The target was a HicA family toxin from a type II toxin-antitoxin system of Bacteroidota. The site comprised one face of a helix, the neighbouring strands and parts of nearby loops.

Target sequence: MKSSELLKRLQRDGWYIAEQQPGSHFLMCHPTKKAPTPTGCISVTFHGSSEVGKGLASKLLKQAGLK

The binder was an antibody Fv, with its heavy chain (HC) and light chain (LC) each numbered sequentially.

Starting design: VH: QVELVQSGAEVKKPGESLKISCKGSGYNFALHNIGWVRQAPGKGLEWMGEILPVVSLTEYSPSFQGQVTISADKSISTAYLQWSSLKASDTAMYYCARWENGQRMFDYWGQGTLVTVSS VL: DIALTQPASVSGSPGQSITISCTGTSSDFENLEFVSWYQQHPGKAPKLMIYEVSKRPSGVSNRFSGSKSGNTASLTISGLQAEDEADYYCSSVTSDYIIRVFGGGTKLTVL

Co-folded model of the target and the binder:
Amino acid sequence: MKSSELLKRLQRDGWYIAEQQPGSHFLMCHPTKKAPTPTGCISVTFHGSSEVGKGLASKLLKQAGLK
Amino acid sequence: QVELVQSGAEVKKPGESLKISCKGSGYNFALHNIGWVRQAPGKGLEWMGEILPVVSLTEYSPSFQGQVTISADKSISTAYLQWSSLKASDTAMYYCARWENGQRMFDYWGQGTLVTVSS
Amino acid sequence: DIALTQPASVSGSPGQSITISCTGTSSDFENLEFVSWYQQHPGKAPKLMIYEVSKRPSGVSNRFSGSKSGNTASLTISGLQAEDEADYYCSSVTSDYIIRVFGGGTKLTVL
Repeated sequence: MKSSELLKRLQRDGWYIAEQQPGSHFLMCHPTKKAPTPTGCISVTFHGSSEVGKGLASKLLKQAGLK
Repeated sequence: QVELVQSGAEVKKPGESLKISCKGSGYNFALHNIGWVRQAPGKGLEWMGEILPVVSLTEYSPSFQGQVTISADKSISTAYLQWSSLKASDTAMYYCARWENGQRMFDYWGQGTLVTVSS
Repeated sequence: DIALTQPASVSGSPGQSITISCTGTSSDFENLEFVSWYQQHPGKAPKLMIYEVSKRPSGVSNRFSGSKSGNTASLTISGLQAEDEADYYCSSVTSDYIIRVFGGGTKLTVL
């Protein structure tokens, strides 16, 4: 799955980029959902059109409640 | 302070190409979707599409799919709306607007770019 | 027919309250989960007045309020003033959250 496709799926579900974190990470939050993380948000890495590993993509989608 | 500044008015003929711009400042441009909205003379607002610059992620209204190209250059905090071949029916005011995805609304708008296409 | 339907015009006198409706006309808009309202004066860019049905951004007068019931959202302007004369647009998203849609717009005249 491309990094952009994962972001698009998260945005379509209402996840927004709340802040930029170190190391090309972006904290994505949702107005009504809470991820099972300390902040309730999801830390996502974007590298343009780079692929995201299947394991990482599945983990992030599970944190967003999309799997 | 968030600001969106658009390129100046254009007078064109049918068949000519055009690329208009929207420069964002006062926020992290790459992290926020920028939408383009058309308003034909005396008519209402129409969403054309958007881009998220950090990954060049675009979405188009079905009404505009294949008719325009939305792009961005995040290194200069600028989004673009582009036609390969203008029609007289493209005469309109064009706005860029920042989309706030969490609240699902356009919070800041550019001043508009008037495009006039006539023989 | 993916549409948000607004009346073409409404009018009121200074000091009165008026309401502008915005009705979803397809299954994508039946519940209007996210509604925003924009004010546009002639020759000017639209300005956000209400978001998430009923929330006001900083700097917007509390004379502007929003609500919804079923497939209809409403913008209410109390204490009507001459400067409220403008075009008003509702906006929402399709149920898949992909497409942004504007209503047809309502011209408010202050008499």

All structures and outcomes given here came from a computational model and are plausible predictions that no measurement has confirmed. Each trial made one or more replacements in the best design so far, the incumbent, and was judged against it.

The first trial put phenylalanine in place of HC Arg104, a CDR-H3 residue that grazed target Arg12, Asp13 and Gly14 at the end of the helix. The variant ranked far lower and was dropped. It could not be placed reliably on the target, so no contacts explained the loss, though a rigid, uncharged ring may have been ill suited to this polar spot.

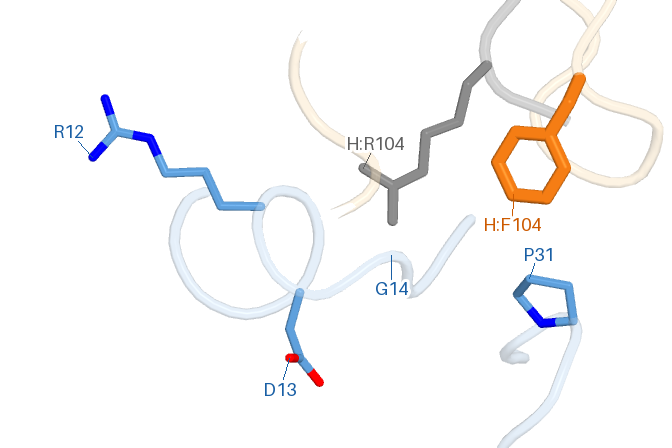
Phenylalanine (orange) in place of HC Arg104 (gray), with target Arg12, Asp13, Gly14 and Pro31 (blue). Throughout, dashed lines are the polar contacts of just the one model drawn; the text counts only contacts that most of the models share.

The second trial put tyrosine in place of HC Leu52, in CDR-H2, which lay lightly against target Leu7 and Gln11. This was a much poorer predicted binder, and the starting design remained the incumbent. Again no dependable arrangement of the complex emerged. Possibly the space beside the helix was too small for tyrosine.

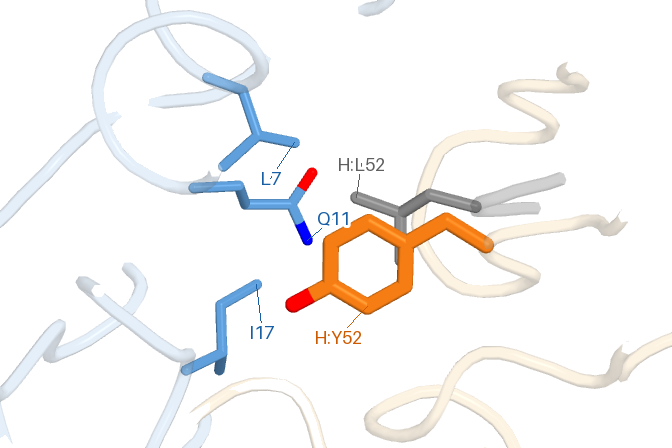
Tyrosine in place of HC Leu52, with target Leu7, Gln11 and Ile17.

In the third trial, glycine stood in place of LC Tyr97, a CDR-L3 residue that packed against target Arg12. The variant came out far ahead in the prediction and became the incumbent. Glycine only brushed Arg12, while HC Leu31 gained contact with target Glu19. Removing the ring, or freeing the loop's backbone, may have let the whole Fv settle more favorably.

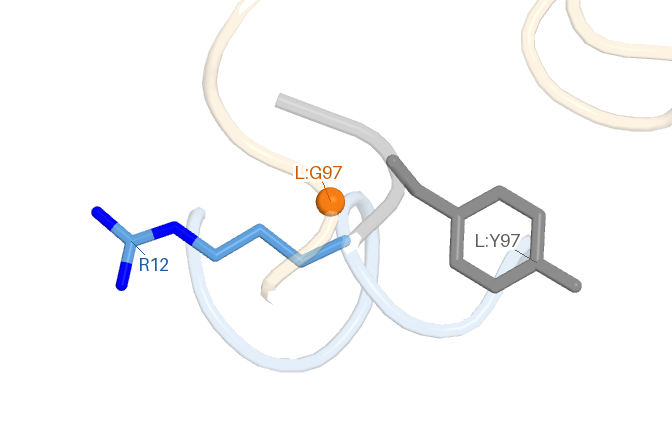
Glycine in place of LC Tyr97, with target Arg12.

The fourth trial put aspartate in place of HC Asn101, in CDR-H3, which rested on target Gln11 and hydrogen-bonded to the backbone of Gln11 and Trp15. The replacement was predicted to destabilize the complex and was not kept. Aspartate touched target Gln11 and Tyr16 but made neither bond. Also lost were the hydrogen bonds from HC Asn33 to target Gln11 and from HC Thr58 to target Lys8, and the contact of HC Leu31 with target Phe26. Aspartate lacks the amide's donor group, and its charge probably sat poorly near backbone carbonyls.

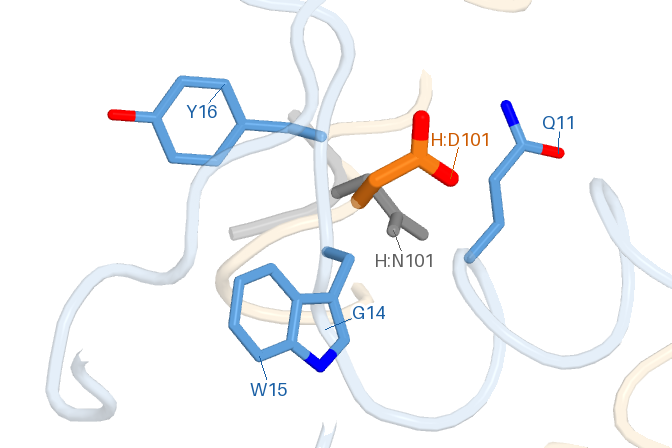
Aspartate in place of HC Asn101, with target Gln11, Gly14, Trp15 and Tyr16.

The fifth trial combined threonine in place of HC Leu52 with serine in place of HC Arg104. In the incumbent, the leucine lay against target Leu7 and Ile17, and the arginine hydrogen-bonded to the backbone of target Asp13. The pair ranked lower and was set aside. Threonine only skimmed target Gln11 and Ile17, serine made no lasting contact, and HC Leu31 lost its hold on target Gln20 and Phe26. Either side chain may have been too short, but their effects could not be separated.

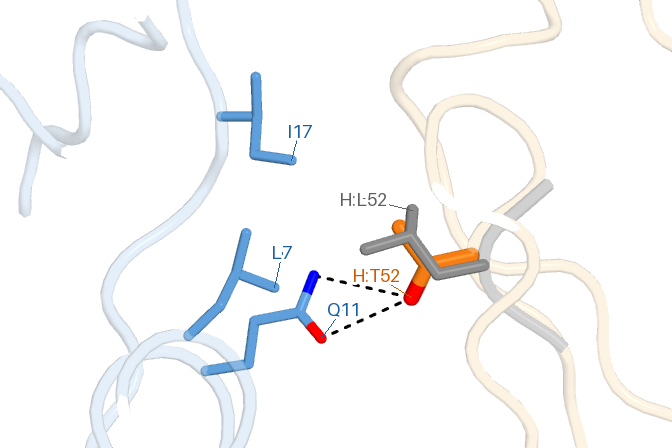
Threonine in place of HC Leu52, with target Leu7, Gln11 and Ile17.

The sixth trial put isoleucine in place of HC Thr58, lysine in place of LC Asn31, histidine in place of LC Phe34 and serine in place of LC Ile98. Thr58, in CDR-H2, hydrogen-bonded through its backbone to target Lys8, Ile98 in CDR-L3 leaned on target Arg12, and the two CDR-L1 residues had no stable target contact. The result was a better predicted binder, and all four replacements were carried forward. The backbone bond and the Arg12 contact both persisted, and the CDR-L1 positions stayed unengaged. HC Glu59 exchanged its salt bridge to target Lys8 for packing, and HC Leu31 left target Glu19. These shifts did not explain the gain.

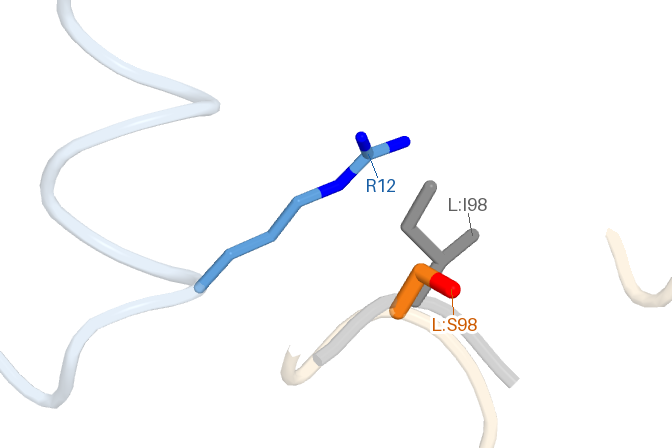
Serine in place of LC Ile98, with target Arg12.

The seventh trial put threonine in place of HC Leu31, a CDR-H1 residue lying on the target's strand residues Ile17 and Gln20. The ranking hardly moved, and the incumbent stood. Threonine touched the same residues, suggesting that a smaller, more polar side chain sufficed there.

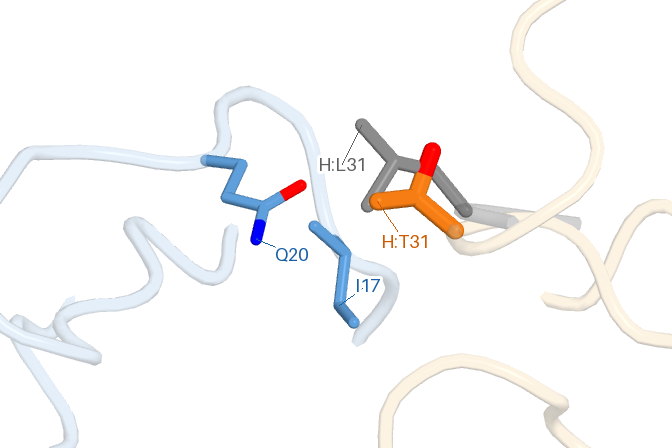
Threonine in place of HC Leu31, with target Ile17 and Gln20.

The eighth trial brought phenylalanine in place of HC Val54, methionine in place of HC Gly102, phenylalanine in place of LC Asp96 and tyrosine in place of LC Ser98. Val54, in CDR-H2, sat against target Phe26, and Gly102, in CDR-H3, grazed target Gly14, Tyr16 and Pro31. In CDR-L3, Asp96 brushed target Arg12 and Ser98 rested on it. The variant came out far behind in the prediction and was discarded. HC Phe54 contacted target Gln20 and Phe26, HC Met102 met Tyr16, and LC Tyr98 stayed on Arg12, while LC Phe96 found no steady partner. Every replacement added bulk, so crowding was plausible, though none could be blamed individually.

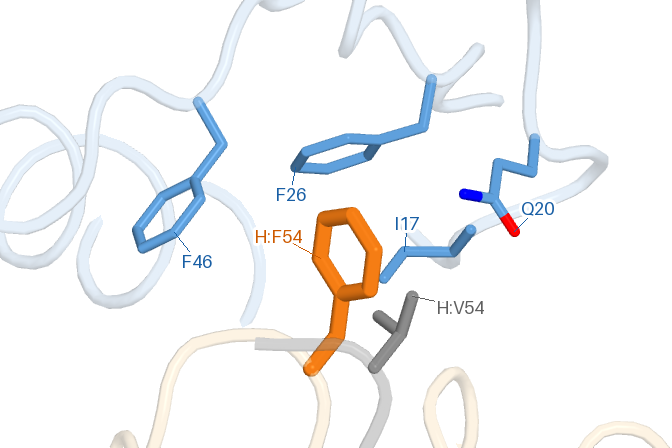
Phenylalanine in place of HC Val54, with target Ile17, Gln20, Phe26 and Phe46.

In the ninth trial, glutamine stood in place of HC Leu57, a CDR-H2 residue that covered Ser4, Leu7 and Lys8 of the target helix. The prediction was essentially unchanged, and leucine was retained. Glutamine hydrogen-bonded to target Gln11 and HC Glu59 regained its salt bridge with Lys8, but HC Leu31 and Leu52 both lost contact with target Ile17. New polar interactions seemed to offset the lost packing.

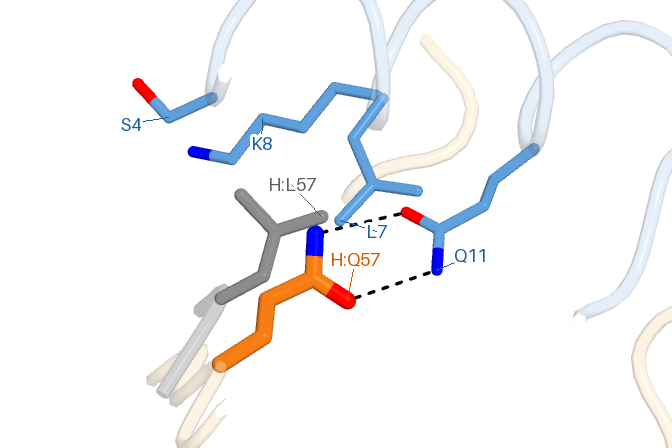
Glutamine in place of HC Leu57, with target Ser4, Leu7, Lys8 and Gln11.

The tenth trial put asparagine in place of HC Leu31, which still lay on target Ile17 and Gln20. It came out about level with the incumbent and was not adopted. Asparagine kept only the Ile17 contact, so packing on Gln20 from this position probably mattered little.

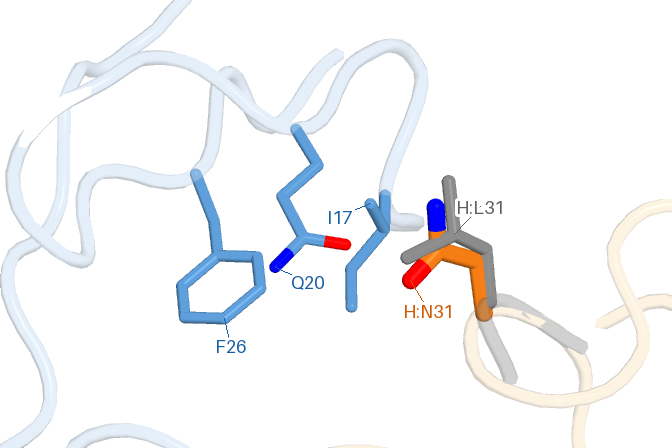
Asparagine in place of HC Leu31, with target Ile17, Gln20 and Phe26.

The eleventh trial put serine in place of HC Glu59, in CDR-H2, which packed against target Lys8 and formed a salt bridge with Arg12. The variant was a comparable predicted binder, and the incumbent stayed. Serine lost the bridge and scarcely reached Lys8, while HC Leu31 picked up target Glu19. The charge pair may have repaid little more than the cost of shedding its surrounding water.

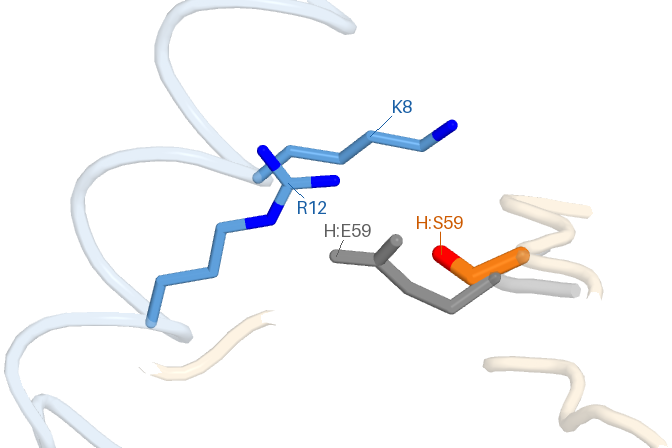
Serine in place of HC Glu59, with target Lys8 and Arg12.

The twelfth trial paired threonine in place of HC Ile58 with valine in place of HC Asn101. Ile58 made the backbone hydrogen bond to target Lys8, while Asn101 touched target Gln11 and bonded to the backbone of Gln11 and Trp15. Together the replacements were predicted to stabilize the complex, and this variant became the incumbent. Thr58 preserved the Lys8 bond, Val101 traded hydrogen bonds for packing against target Gln11, Gly14 and Tyr16, and HC Leu31 reached Glu19. A compact nonpolar group may have fitted this patch without the cost of burying an amide, although the restored threonine could also have contributed.

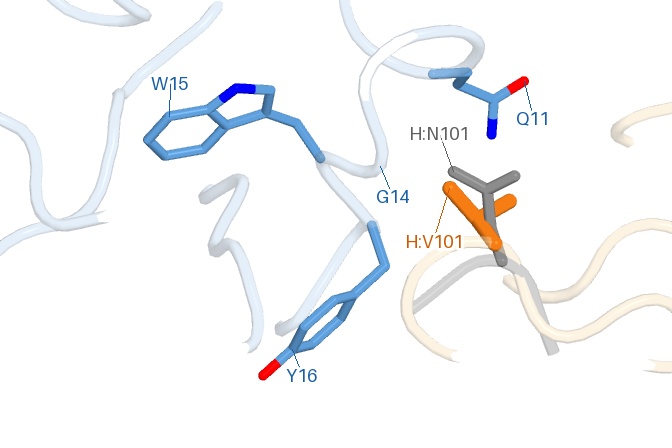
Valine in place of HC Asn101, with target Gln11, Gly14, Trp15 and Tyr16.

The thirteenth trial put alanine in place of HC Val54, which touched target Phe26, and lysine in place of HC Arg104, which hydrogen-bonded to the backbone of target Arg12 and Asp13. It ranked about the same, leaving the incumbent unchanged. Alanine still reached Phe26, now joined by HC Leu31, whereas lysine made only glancing contact with target Arg12, Asp13 and Gly14. Length and positive charge at the helix end may have mattered more than arginine's particular bonds.

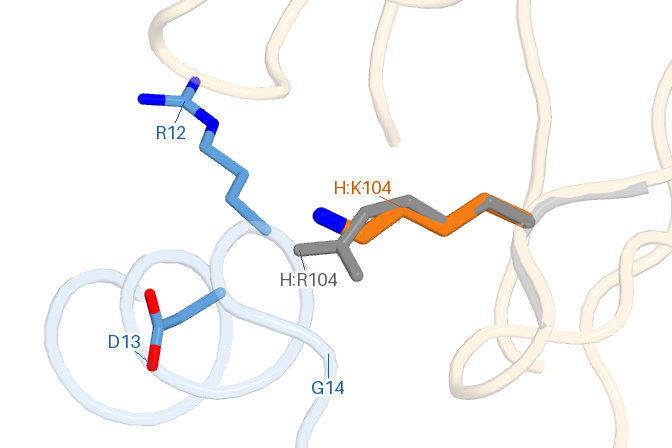
Lysine in place of HC Arg104, with target Arg12, Asp13 and Gly14.

The fourteenth trial introduced arginine in place of HC Asn33, isoleucine in place of HC Thr58, threonine in place of HC Val101 and serine in place of LC Glu30. Asn33, in CDR-H1, hydrogen-bonded to target Gln11, the Thr58 backbone bonded to target Lys8, and Val101 covered target Gln11, Gly14 and Tyr16. Glu30, in CDR-L1, had no regular target partner. This poorer predicted binder was not kept. HC Arg33 and Thr101 maintained their predecessors' contacts and LC Ser30 remained unengaged, but HC Ile58 lost the Lys8 bond. HC Leu57 also left target Ser4, and LC Ser98 left target Arg12. Since isoleucine had supported the backbone bond earlier, the combination may have shifted the fit along the helix.

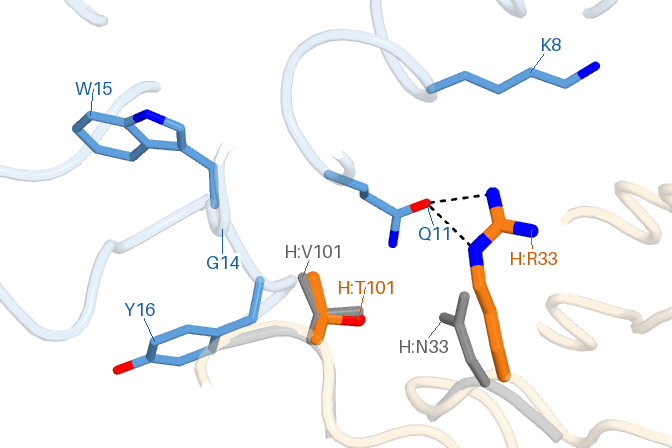
Threonine in place of HC Val101 and arginine in place of HC Asn33, with target Lys8, Gln11, Gly14, Trp15 and Tyr16.

The fifteenth trial put leucine in place of HC Val101, which lay on target Gln11, Gly14 and Tyr16, and asparagine in place of LC Ser98, which lay on target Arg12. The variant came out behind in the prediction and was dropped. Both residues kept those contacts, with leucine also reaching target Trp15 and asparagine adding a hydrogen bond to Arg12. The contacts thus left the decline unexplained, though either larger side chain may have strained the fit.

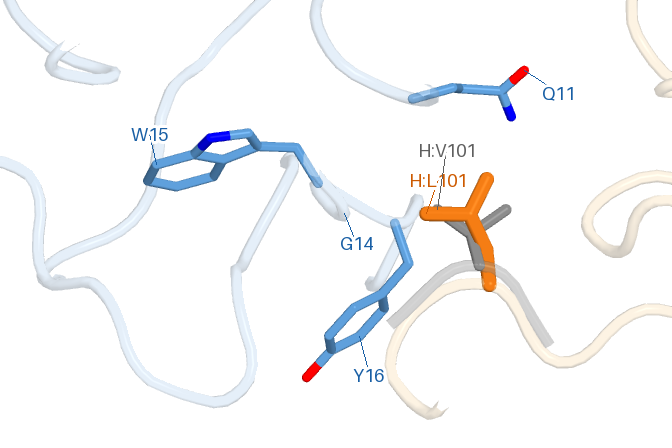
Leucine in place of HC Val101, with target Gln11, Gly14, Trp15 and Tyr16.

The best design overall came from the twelfth trial and ranked far higher than the start. It differed from the start by HC Val101 and LC Lys31, His34, Gly97 and Ser98.

Final design: VH: QVELVQSGAEVKKPGESLKISCKGSGYNFALHNIGWVRQAPGKGLEWMGEILPVVSLTEYSPSFQGQVTISADKSISTAYLQWSSLKASDTAMYYCARWEVGQRMFDYWGQGTLVTVSS VL: DIALTQPASVSGSPGQSITISCTGTSSDFEKLEHVSWYQQHPGKAPKLMIYEVSKRPSGVSNRFSGSKSGNTASLTISGLQAEDEADYYCSSVTSDGSIRVFGGGTKLTVL

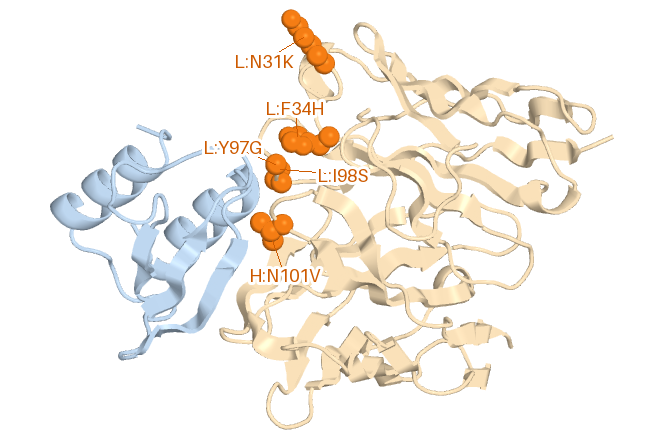
The final complex, with the target pale blue, the binder pale orange and the side chains that differ from the start as orange spheres.

The predictions favored an interface carried mainly by the HC. Its Leu52, Val54, Val55 and Leu57 covered target Leu7, Ile17, Phe26 and Phe46, while its Asn33 and Thr58 backbone hydrogen-bonded to target Gln11 and Lys8, respectively. The preferred designs had a medium aliphatic side chain at HC 52, a compact nonpolar one at HC 101 and a long, positive one at HC 104. Opposite target Arg12, glycine was strongly favored over tyrosine at LC 97, with less direct support for serine at LC 98. HC 31, 57 and 59 tolerated neutral polar residues. The predictions argued against tyrosine at HC 52, phenylalanine at HC 104, a negative charge at HC 101 and added bulk in several loops at once.